# An antibody Fv against an IclR-type helix-turn-helix protein

The target was an alphaproteobacterial protein containing an IclR-type helix-turn-helix domain, and the sequence used may be just one domain of it.

Target sequence: MSNKQILEHASAYFKSNFPKLEAEAIICFLVFMDLGDGASVGDVARGVGMTEPGCYHFLTQLTGGSGVAAGVGLVSFENAGGGKTLLHMTDLGQSASDAVQQSFG

The site centred on a helical stretch from Glu52 to Phe58, flanked by a loop carrying Met50 and Thr51 and by strands carrying Phe77 and Asn79. The binder was an antibody Fv, with heavy chain (HC) and light chain (LC) each numbered sequentially. Residues without a chain label belong to the target.

Starting Fv: VH: QVQLQQSGPELVKPGASVKMSCKASGYSFIGHALGWVKQRTGQGLEWIGEIFPIVDIAYYNEKFKDKATLTADKSSNTAYMQLSSLTSEDSAVYFCARHSEASYHSLAYWGQGTTVTVSS VL: DIELTQSPASLSASVGETVTITCRASGNAGIYLAWYQQKQGKSPQLLVYKASNLADGVPSRFSGSGSGTQYSLKINSLQPEDFGSYYCQHGSYQTPLTFGGGTKLEIK

Structure prediction before any mutation:
Amino acid sequence: MSNKQILEHASAYFKSNFPKLEAEAIICFLVFMDLGDGASVGDVARGVGMTEPGCYHFLTQLTGGSGVAAGVGLVSFENAGGGKTLLHMTDLGQSASDAVQQSFG
Amino acid sequence: QVQLQQSGPELVKPGASVKMSCKASGYSFIGHALGWVKQRTGQGLEWIGEIFPIVDIAYYNEKFKDKATLTADKSSNTAYMQLSSLTSEDSAVYFCARHSEASYHSLAYWGQGTTVTVSS
Amino acid sequence: DIELTQSPASLSASVGETVTITCRASGNAGIYLAWYQQKQGKSPQLLVYKASNLADGVPSRFSGSGSGTQYSLKINSLQPEDFGSYYCQHGSYQTPLTFGGGTKLEIK
Repeated sequence: MSNKQILEHASAYFKSNFPKLEAEAIICFLVFMDLGDGASVGDVARGVGMTEPGCYHFLTQLTGGSGVAAGVGLVSFENAGGGKTLLHMTDLGQSASDAVQQSFG
Repeated sequence: QVQLQQSGPELVKPGASVKMSCKASGYSFIGHALGWVKQRTGQGLEWIGEIFPIVDIAYYNEKFKDKATLTADKSSNTAYMQLSSLTSEDSAVYFCARHSEASYHSLAYWGQGTTVTVSS
Repeated sequence: DIELTQSPASLSASVGETVTITCRASGNAGIYLAWYQQKQGKSPQLLVYKASNLADGVPSRFSGSGSGTQYSLKINSLQPEDFGSYYCQHGSYQTPLTFGGGTKLEIK
């Protein structure tokens, strides 16, 4: 599976289904997909080449869901203590991951 | 409409601490970081740091990490900054500010400022 | 961290003149350069983001340009309300927020 193919399919998928997500938020999600469920915010930040506060700005677009929250609900935060935050796929996030990866077949 | 309402002016003695507030309305408080900026009289702007209320984690400019403490109360949509061990160098206006939706890298929304005067 | 050097530090001009304020970055800032206006006693207001985009409600006589390490804010046909202080600012997902030292624009 080539990174170019994943990026092309991901761009089409997110433009169609979540058109207001910034490109940086999409990149953070793709890196999280590669790292796997339970990855830390620090791990994603290192993977995308961002500072942690920079990464948090984009990851909050991926979290939340209902009410006044701004995020689209693809990922959830878990406070692991000691200033460490872990990331988990929601059901919607898993659906997005599956859809993006199907370009391989 | 995004609004950031800051607490009133503070007159404090050297060596004391002060805690100021920034009450947010018109947007999802937990969905956005809230930043803090210092401006001494007749001087430029300095970034202090920001807090992410959703996870209650703050990040600081190295210059301010031993001076400022950022907290947030999600139930009241209010962010706080405490300044410790005050000196005359801490006399300034302190703004809270929120990043733009159009560009995370810019600050589109600003509070009115809290003036802190440190006097002997 | 990227340091920003603004010039000039202060500037006198008349209503109707055109002025240019510059901001030099110590390293490549890309598009991540913003400009703010601050009138005396007031909070800063965002003028320009991503080097050249005008914020909502900013008059078209303002324009931002530049890339890499050299950026400019141009104000065409100065109006009385344009006098005040101007700051450039950088920050990206890879670098923390920093401000330039400011430029005070005064009426001649």

Every structure and outcome here was computed, and none has been tested experimentally. Each design was compared with its parent, the best design up to that point.

## CDR-H1, CDR-H2 and CDR-L3 around the central helix

Design 1 combined HC G31N with HC F52Y and was strongly disfavored by the calculation. In the parent, HC Gly31 grazed Thr60, while HC Phe52 lay against Pro53, Tyr56 and His57. The variant could not be placed reliably on the target. A new side chain or an added hydroxyl may have crowded the interface, but the two effects could not be separated.

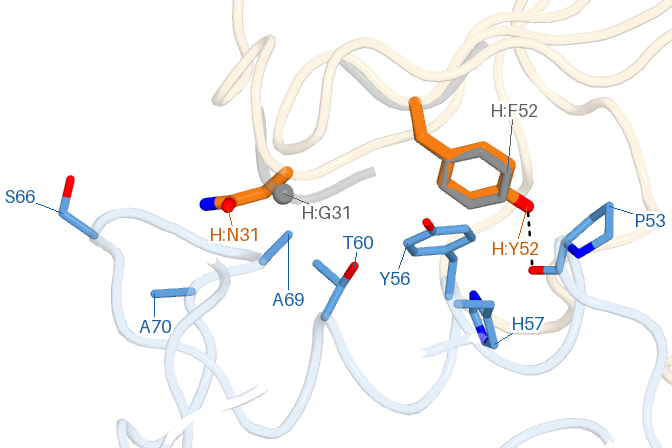
HC F52Y and HC G31N near Pro53, Tyr56, His57 and Thr60, with old side chains in gray, new ones in orange and target residues in blue. The close-ups each come from a single predicted structure, whose polar contacts are dashed; the discussion ignores those that don't recur across predictions.

Design 2, with HC I57V and LC Y93P, was predicted to bind more tightly and became the parent. The shorter HC Val57 only brushed Gly83, where isoleucine had rested. LC Pro93 gave up the tyrosine's contact with Glu24 but kept Met50, Phe58 and the backbone pairing with Thr51, adding another backbone hydrogen bond to that residue. Proline may have steadied CDR-L3 in a suitable shape. Hydrogen bonds also appeared from LC Tyr32 to Glu24 and from the HC Val55 backbone to Asn79, while LC Gln94 lost its bond to Gly49.

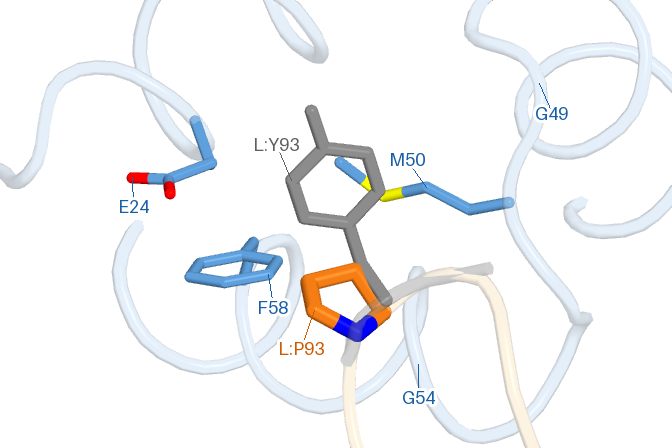
LC Y93P with Glu24, Gly49, Met50, Gly54 and Phe58.

Design 3 added LC T95S and LC L97W, which were expected to help and were carried forward. Like the threonine before it, LC Ser95 only skimmed Thr51. LC Leu97 had made no lasting contact, whereas the larger tryptophan reached His57, plausibly filling space beside its ring. HC His99 drew back from His57, and HC His105 gained contact with Phe58.

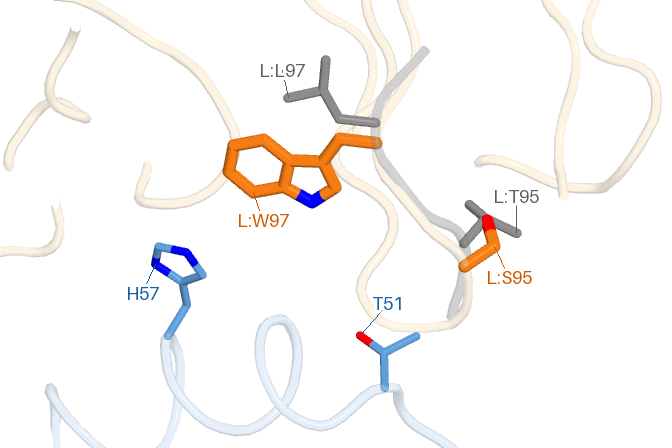
LC T95S and LC L97W with Thr51 and His57.

## The surroundings of His57 and Glu24

In design 4, HC A33V and HC E50Q were predicted to be very damaging, and the parent was retained. HC Ala33 had sat at the edge of His57, and HC Glu50 had hydrogen-bonded to it. No dependable binding arrangement emerged. Glutamine lacks the carboxylate's charge and valine needs more room than alanine, so either could have disturbed the histidine's setting.

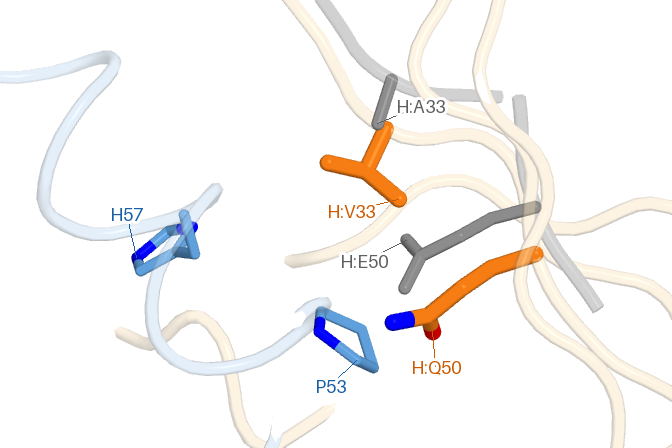
HC E50Q and HC A33V beside Pro53 and His57.

With LC Y32V and LC S95L in design 5, the modelled interaction got much weaker. LC Tyr32 had bonded to Glu24 and leaned on Phe58, while LC Ser95 had been peripheral to Thr51. The variant's position was uncertain, but valine offers neither the tyrosine's reach nor its hydroxyl, and leucine may have been too bulky for CDR-L3.

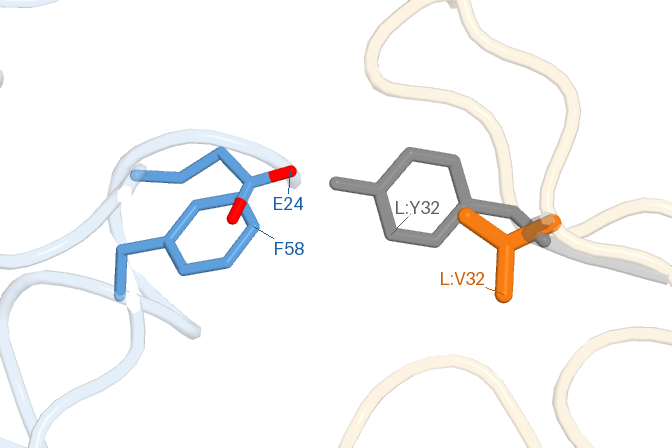
LC Y32V with Glu24 and Phe58, the variant laid onto the earlier design's pose.

Design 6 paired HC E50N with LC Y32M and was expected to hurt substantially. It yielded no trustworthy complex. Asparagine is shorter than the glutamate that bonded to His57, and methionine cannot donate the tyrosine's hydrogen bond to Glu24. Altering both polar anchors together probably cost too much.

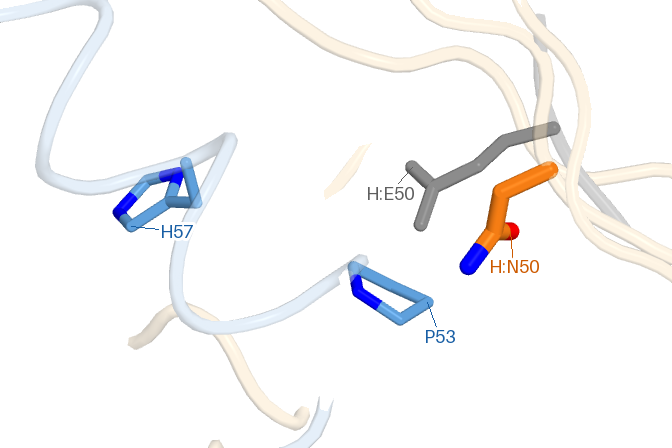
HC E50N near Pro53 and His57.

## Loop contacts along Glu52 to Phe58

Design 7 carried HC Y104H and LC P93R and was predicted to bind far more weakly. HC Tyr104 had touched His57 and Gln61, while LC Pro93 had nestled among Met50, Gly54 and Phe58. The new contacts could not be established. A flexible, charged arginine seemed a poor match for that largely nonpolar patch, although the histidine might also have contributed.

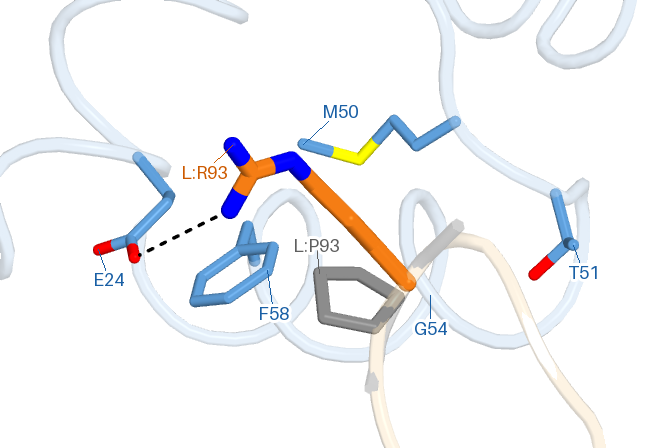
LC P93R with Glu24, Met50, Thr51, Gly54 and Phe58.

The calculation strongly disfavored design 8, HC G31N with HC Y59L, and gave it no settled position. HC Gly31 had lain close to Val68 and Ala69. HC Tyr59 had covered Glu52, Pro53 and Tyr56 and hydrogen-bonded to Glu52, a double role that leucine cannot fill. Since HC G31N had also appeared in design 1, it remained a suspect too.

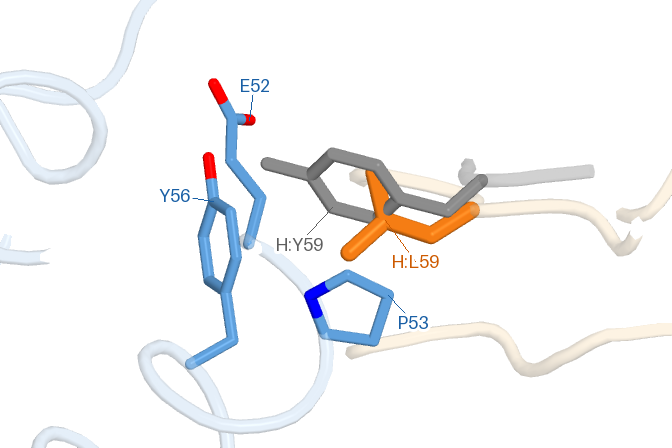
HC Y59L beside Glu52, Pro53 and Tyr56.

For design 9, HC Y59I and LC Y32K were predicted to be highly damaging. They removed the tyrosines that bonded to Glu52 and Glu24, respectively, and the complex became ill-defined. Lysine could in principle pair with Glu24, but that possibility did not offset the combined changes.

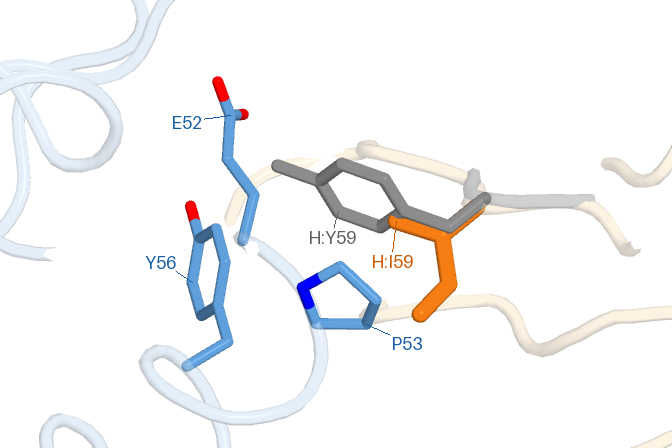
HC Y59I with Glu52, Pro53 and Tyr56, the variant superimposed on the earlier design's pose.

Design 10 introduced HC H105F and LC Q94R, and the modelled interaction got stronger, making this the new parent. HC His105 had contacted Phe58, whereas phenylalanine spanned Gly54, His57 and Phe58, suggesting that a nonpolar ring suited this helix face. LC Arg94, like the glutamine, made only light contact around Gly49 to Thr51, now extending to Val48. HC Tyr104 also gained contact with Phe58 and a hydrogen bond to Gln61, though some CDR-H2 packing loosened.

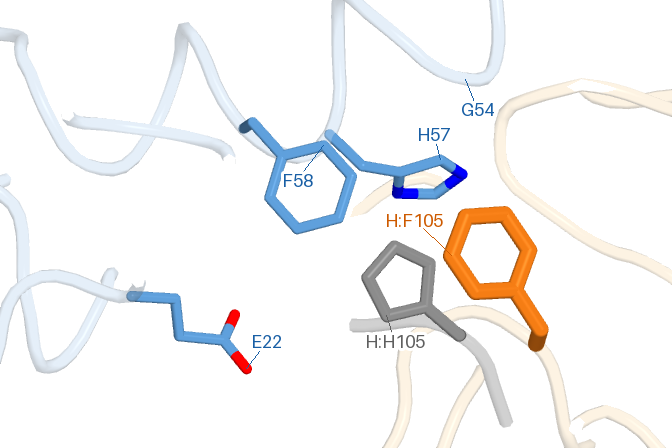
HC H105F with Glu22, Gly54, His57 and Phe58.

Design 11, HC F52I with LC P93F, was predicted to bind much more weakly. HC Ile52 kept Tyr56 but lost the phenylalanine's contacts with Pro53 and His57. The hydrogen bonds from HC Glu50 to His57 and from HC Tyr104 to Gln61 also disappeared. LC Phe93 preserved the proline's contacts, so the visible losses pointed toward the HC mutation, without isolating it.

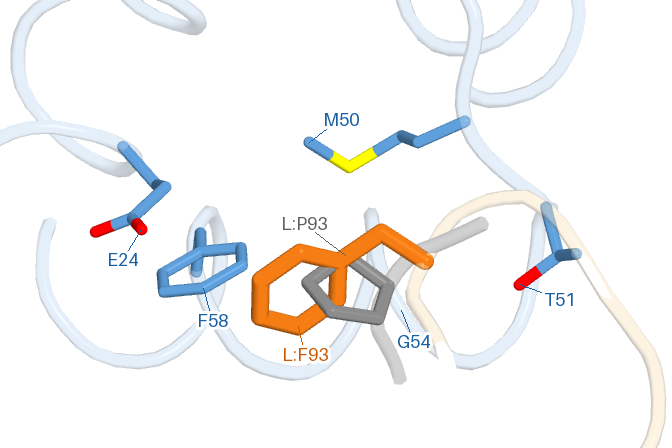
LC P93F with Glu24, Met50, Thr51, Gly54 and Phe58.

HC Y59I and HC Y104F, combined in design 12, were expected to hurt severely. No credible placement was found. Each mutation removed a hydroxyl from a hydrogen-bonding tyrosine, one facing Glu52 and the other Gln61. The isoleucine also removed the ring lying over Pro53 and Tyr56, echoing designs 8 and 9.

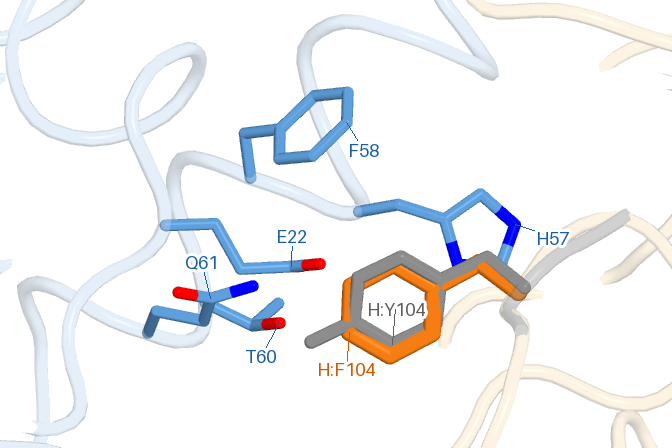
HC Y104F with Glu22, His57, Phe58, Thr60 and Gln61.

## CDR-H1 and CDR-H3

Design 13, with HC I30H and HC A33Q, was disfavored by the calculation, though less sharply than design 12. Neither isoleucine nor histidine at HC position 30 engaged the target persistently. HC Gln33 pressed against His57, which the alanine had only grazed. The contacts did not explain the decline, but added contact evidently did not guarantee a better prediction.

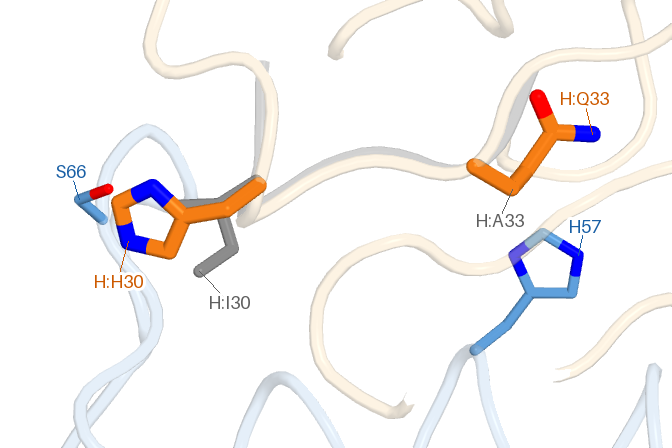
HC A33Q and HC I30H with His57 and Ser66.

In design 14, HC H99G and HC Y104P were predicted to be advantageous, and both passed into the next parent. HC Gly99 lost the histidine's faint contact with His57. HC Pro104 stayed against His57 but gave up the tyrosine's contact with Phe58 and its bond to Gln61. These losses did not account for the gain, which may have come from relieved crowding or a better CDR-H3 shape. The Gln61 bond was dispensable, at least in this combination.

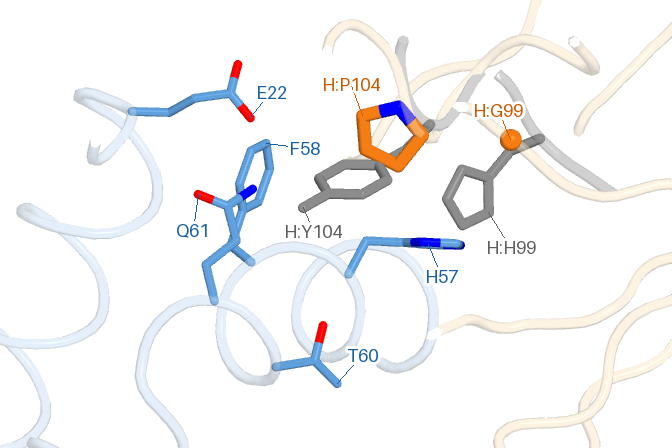
HC Y104P and HC H99G with Glu22, His57, Phe58, Thr60 and Gln61.

Design 15 made HC I30T and HC A108G, which were predicted to be tolerated, with essentially no change, so the parent stayed. HC Thr30 brushed Val68, where isoleucine had made no stable contact. HC position 108 did not engage the target as alanine or glycine, consistent with both sites being peripheral.

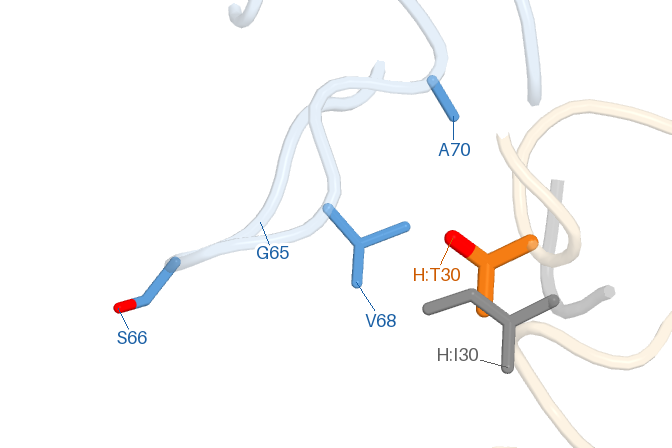
HC I30T near Gly65, Ser66, Val68 and Ala70.

## The Phe58 and Pro53 patches

Design 16 combined HC F105Y with LC P93S, and the modelled interaction got far weaker. HC Tyr105 retained His57 and Phe58 but lost Gly54. LC Ser93 kept Met50 and the hydrogen bonds to Thr51, yet traded Phe58 for Gly54. Both mutations put hydroxyls into a largely nonpolar patch, a plausible cost that a new bond from LC Arg94 to the Val48 backbone did not repay.

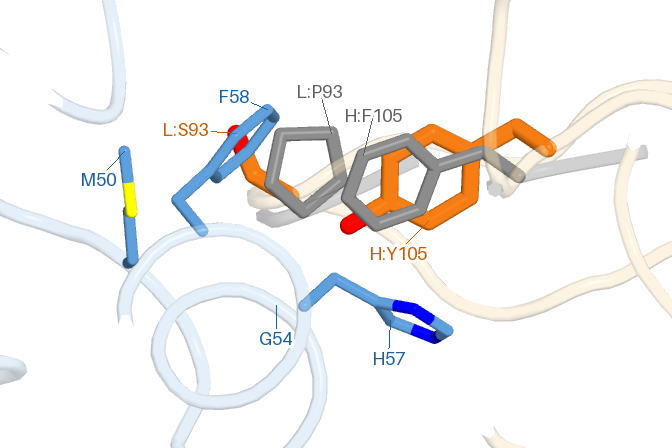
LC P93S and HC F105Y with Met50, Gly54, His57 and Phe58.

Design 17, HC F52I with HC Y59M, was strongly disfavored by the calculation. HC Ile52 again held Tyr56 while losing Pro53 and His57. HC Met59 touched the same residues as the tyrosine but lacked its hydrogen bond to Glu52. Hydrophobic bulk alone appeared unable to replace this pair of aromatic side chains.

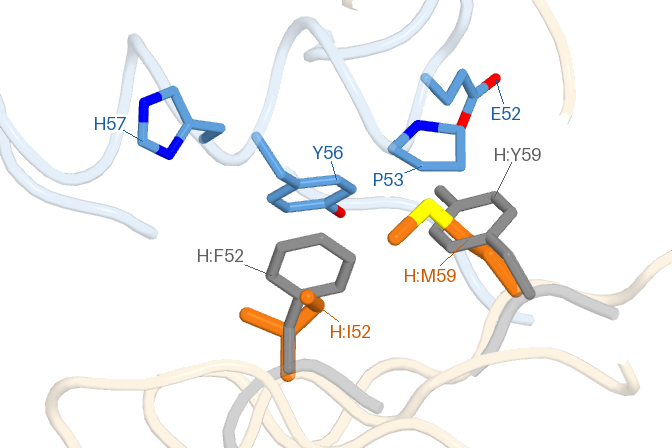
HC Y59M and HC F52I with Glu52, Pro53, Tyr56 and His57.

## The resulting Fv and the target's preferences

Design 14 was the best overall and was predicted to bind far more tightly than the starting Fv, with moderate confidence in its interface. It carried HC I57V, H99G, Y104P and H105F, together with LC Y93P, Q94R, T95S and L97W.

Final Fv: VH: QVQLQQSGPELVKPGASVKMSCKASGYSFIGHALGWVKQRTGQGLEWIGEIFPIVDVAYYNEKFKDKATLTADKSSNTAYMQLSSLTSEDSAVYFCARGSEASPFSLAYWGQGTTVTVSS VL: DIELTQSPASLSASVGETVTITCRASGNAGIYLAWYQQKQGKSPQLLVYKASNLADGVPSRFSGSGSGTQYSLKINSLQPEDFGSYYCQHGSPRSPWTFGGGTKLEIK

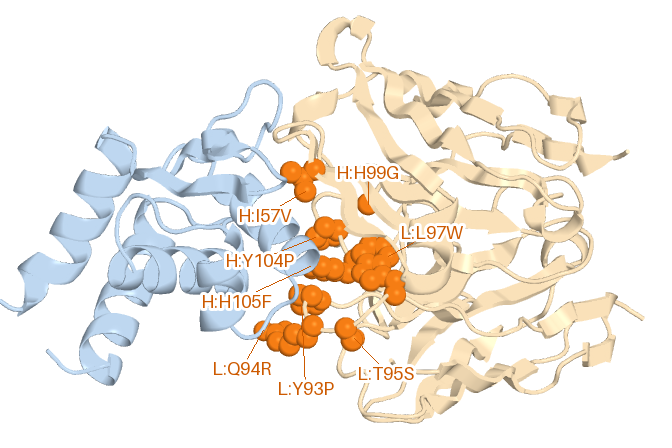
The whole final complex, with the target in pale blue, the binder in pale orange and side chains differing from the start as orange spheres.

Because mutations came in pairs, individual preferences remained inferences. The predictions favored aromatic cover for the central helix: HC Phe52 over Pro53, Tyr56 and His57, HC Tyr59 over Glu52, Pro53 and Tyr56, and HC Phe105 over Gly54, His57 and Phe58. They also favored compact prolines, with HC Pro104 against His57 and LC Pro93 against Met50 and Phe58, its backbone bonded to Thr51. Nonpolar HC Ile54 and HC Val55 covered Phe77.

The favored polar partners were a carboxylate at HC position 50 for His57, and tyrosine hydroxyls at HC position 59 for Glu52 and LC position 32 for Glu24. LC Lys50, never varied, formed a salt bridge with Glu22 in the final model.

The predictions argued against replacing HC Glu50, HC Phe52, HC Tyr59 or LC Tyr32, enlarging HC Gly31 or HC Ala33, exchanging LC Pro93, or adding a hydroxyl to HC Phe105. Overall, they favored close-fitting rings on the helix, held by well-placed hydrogen bonds, over simply adding contacts.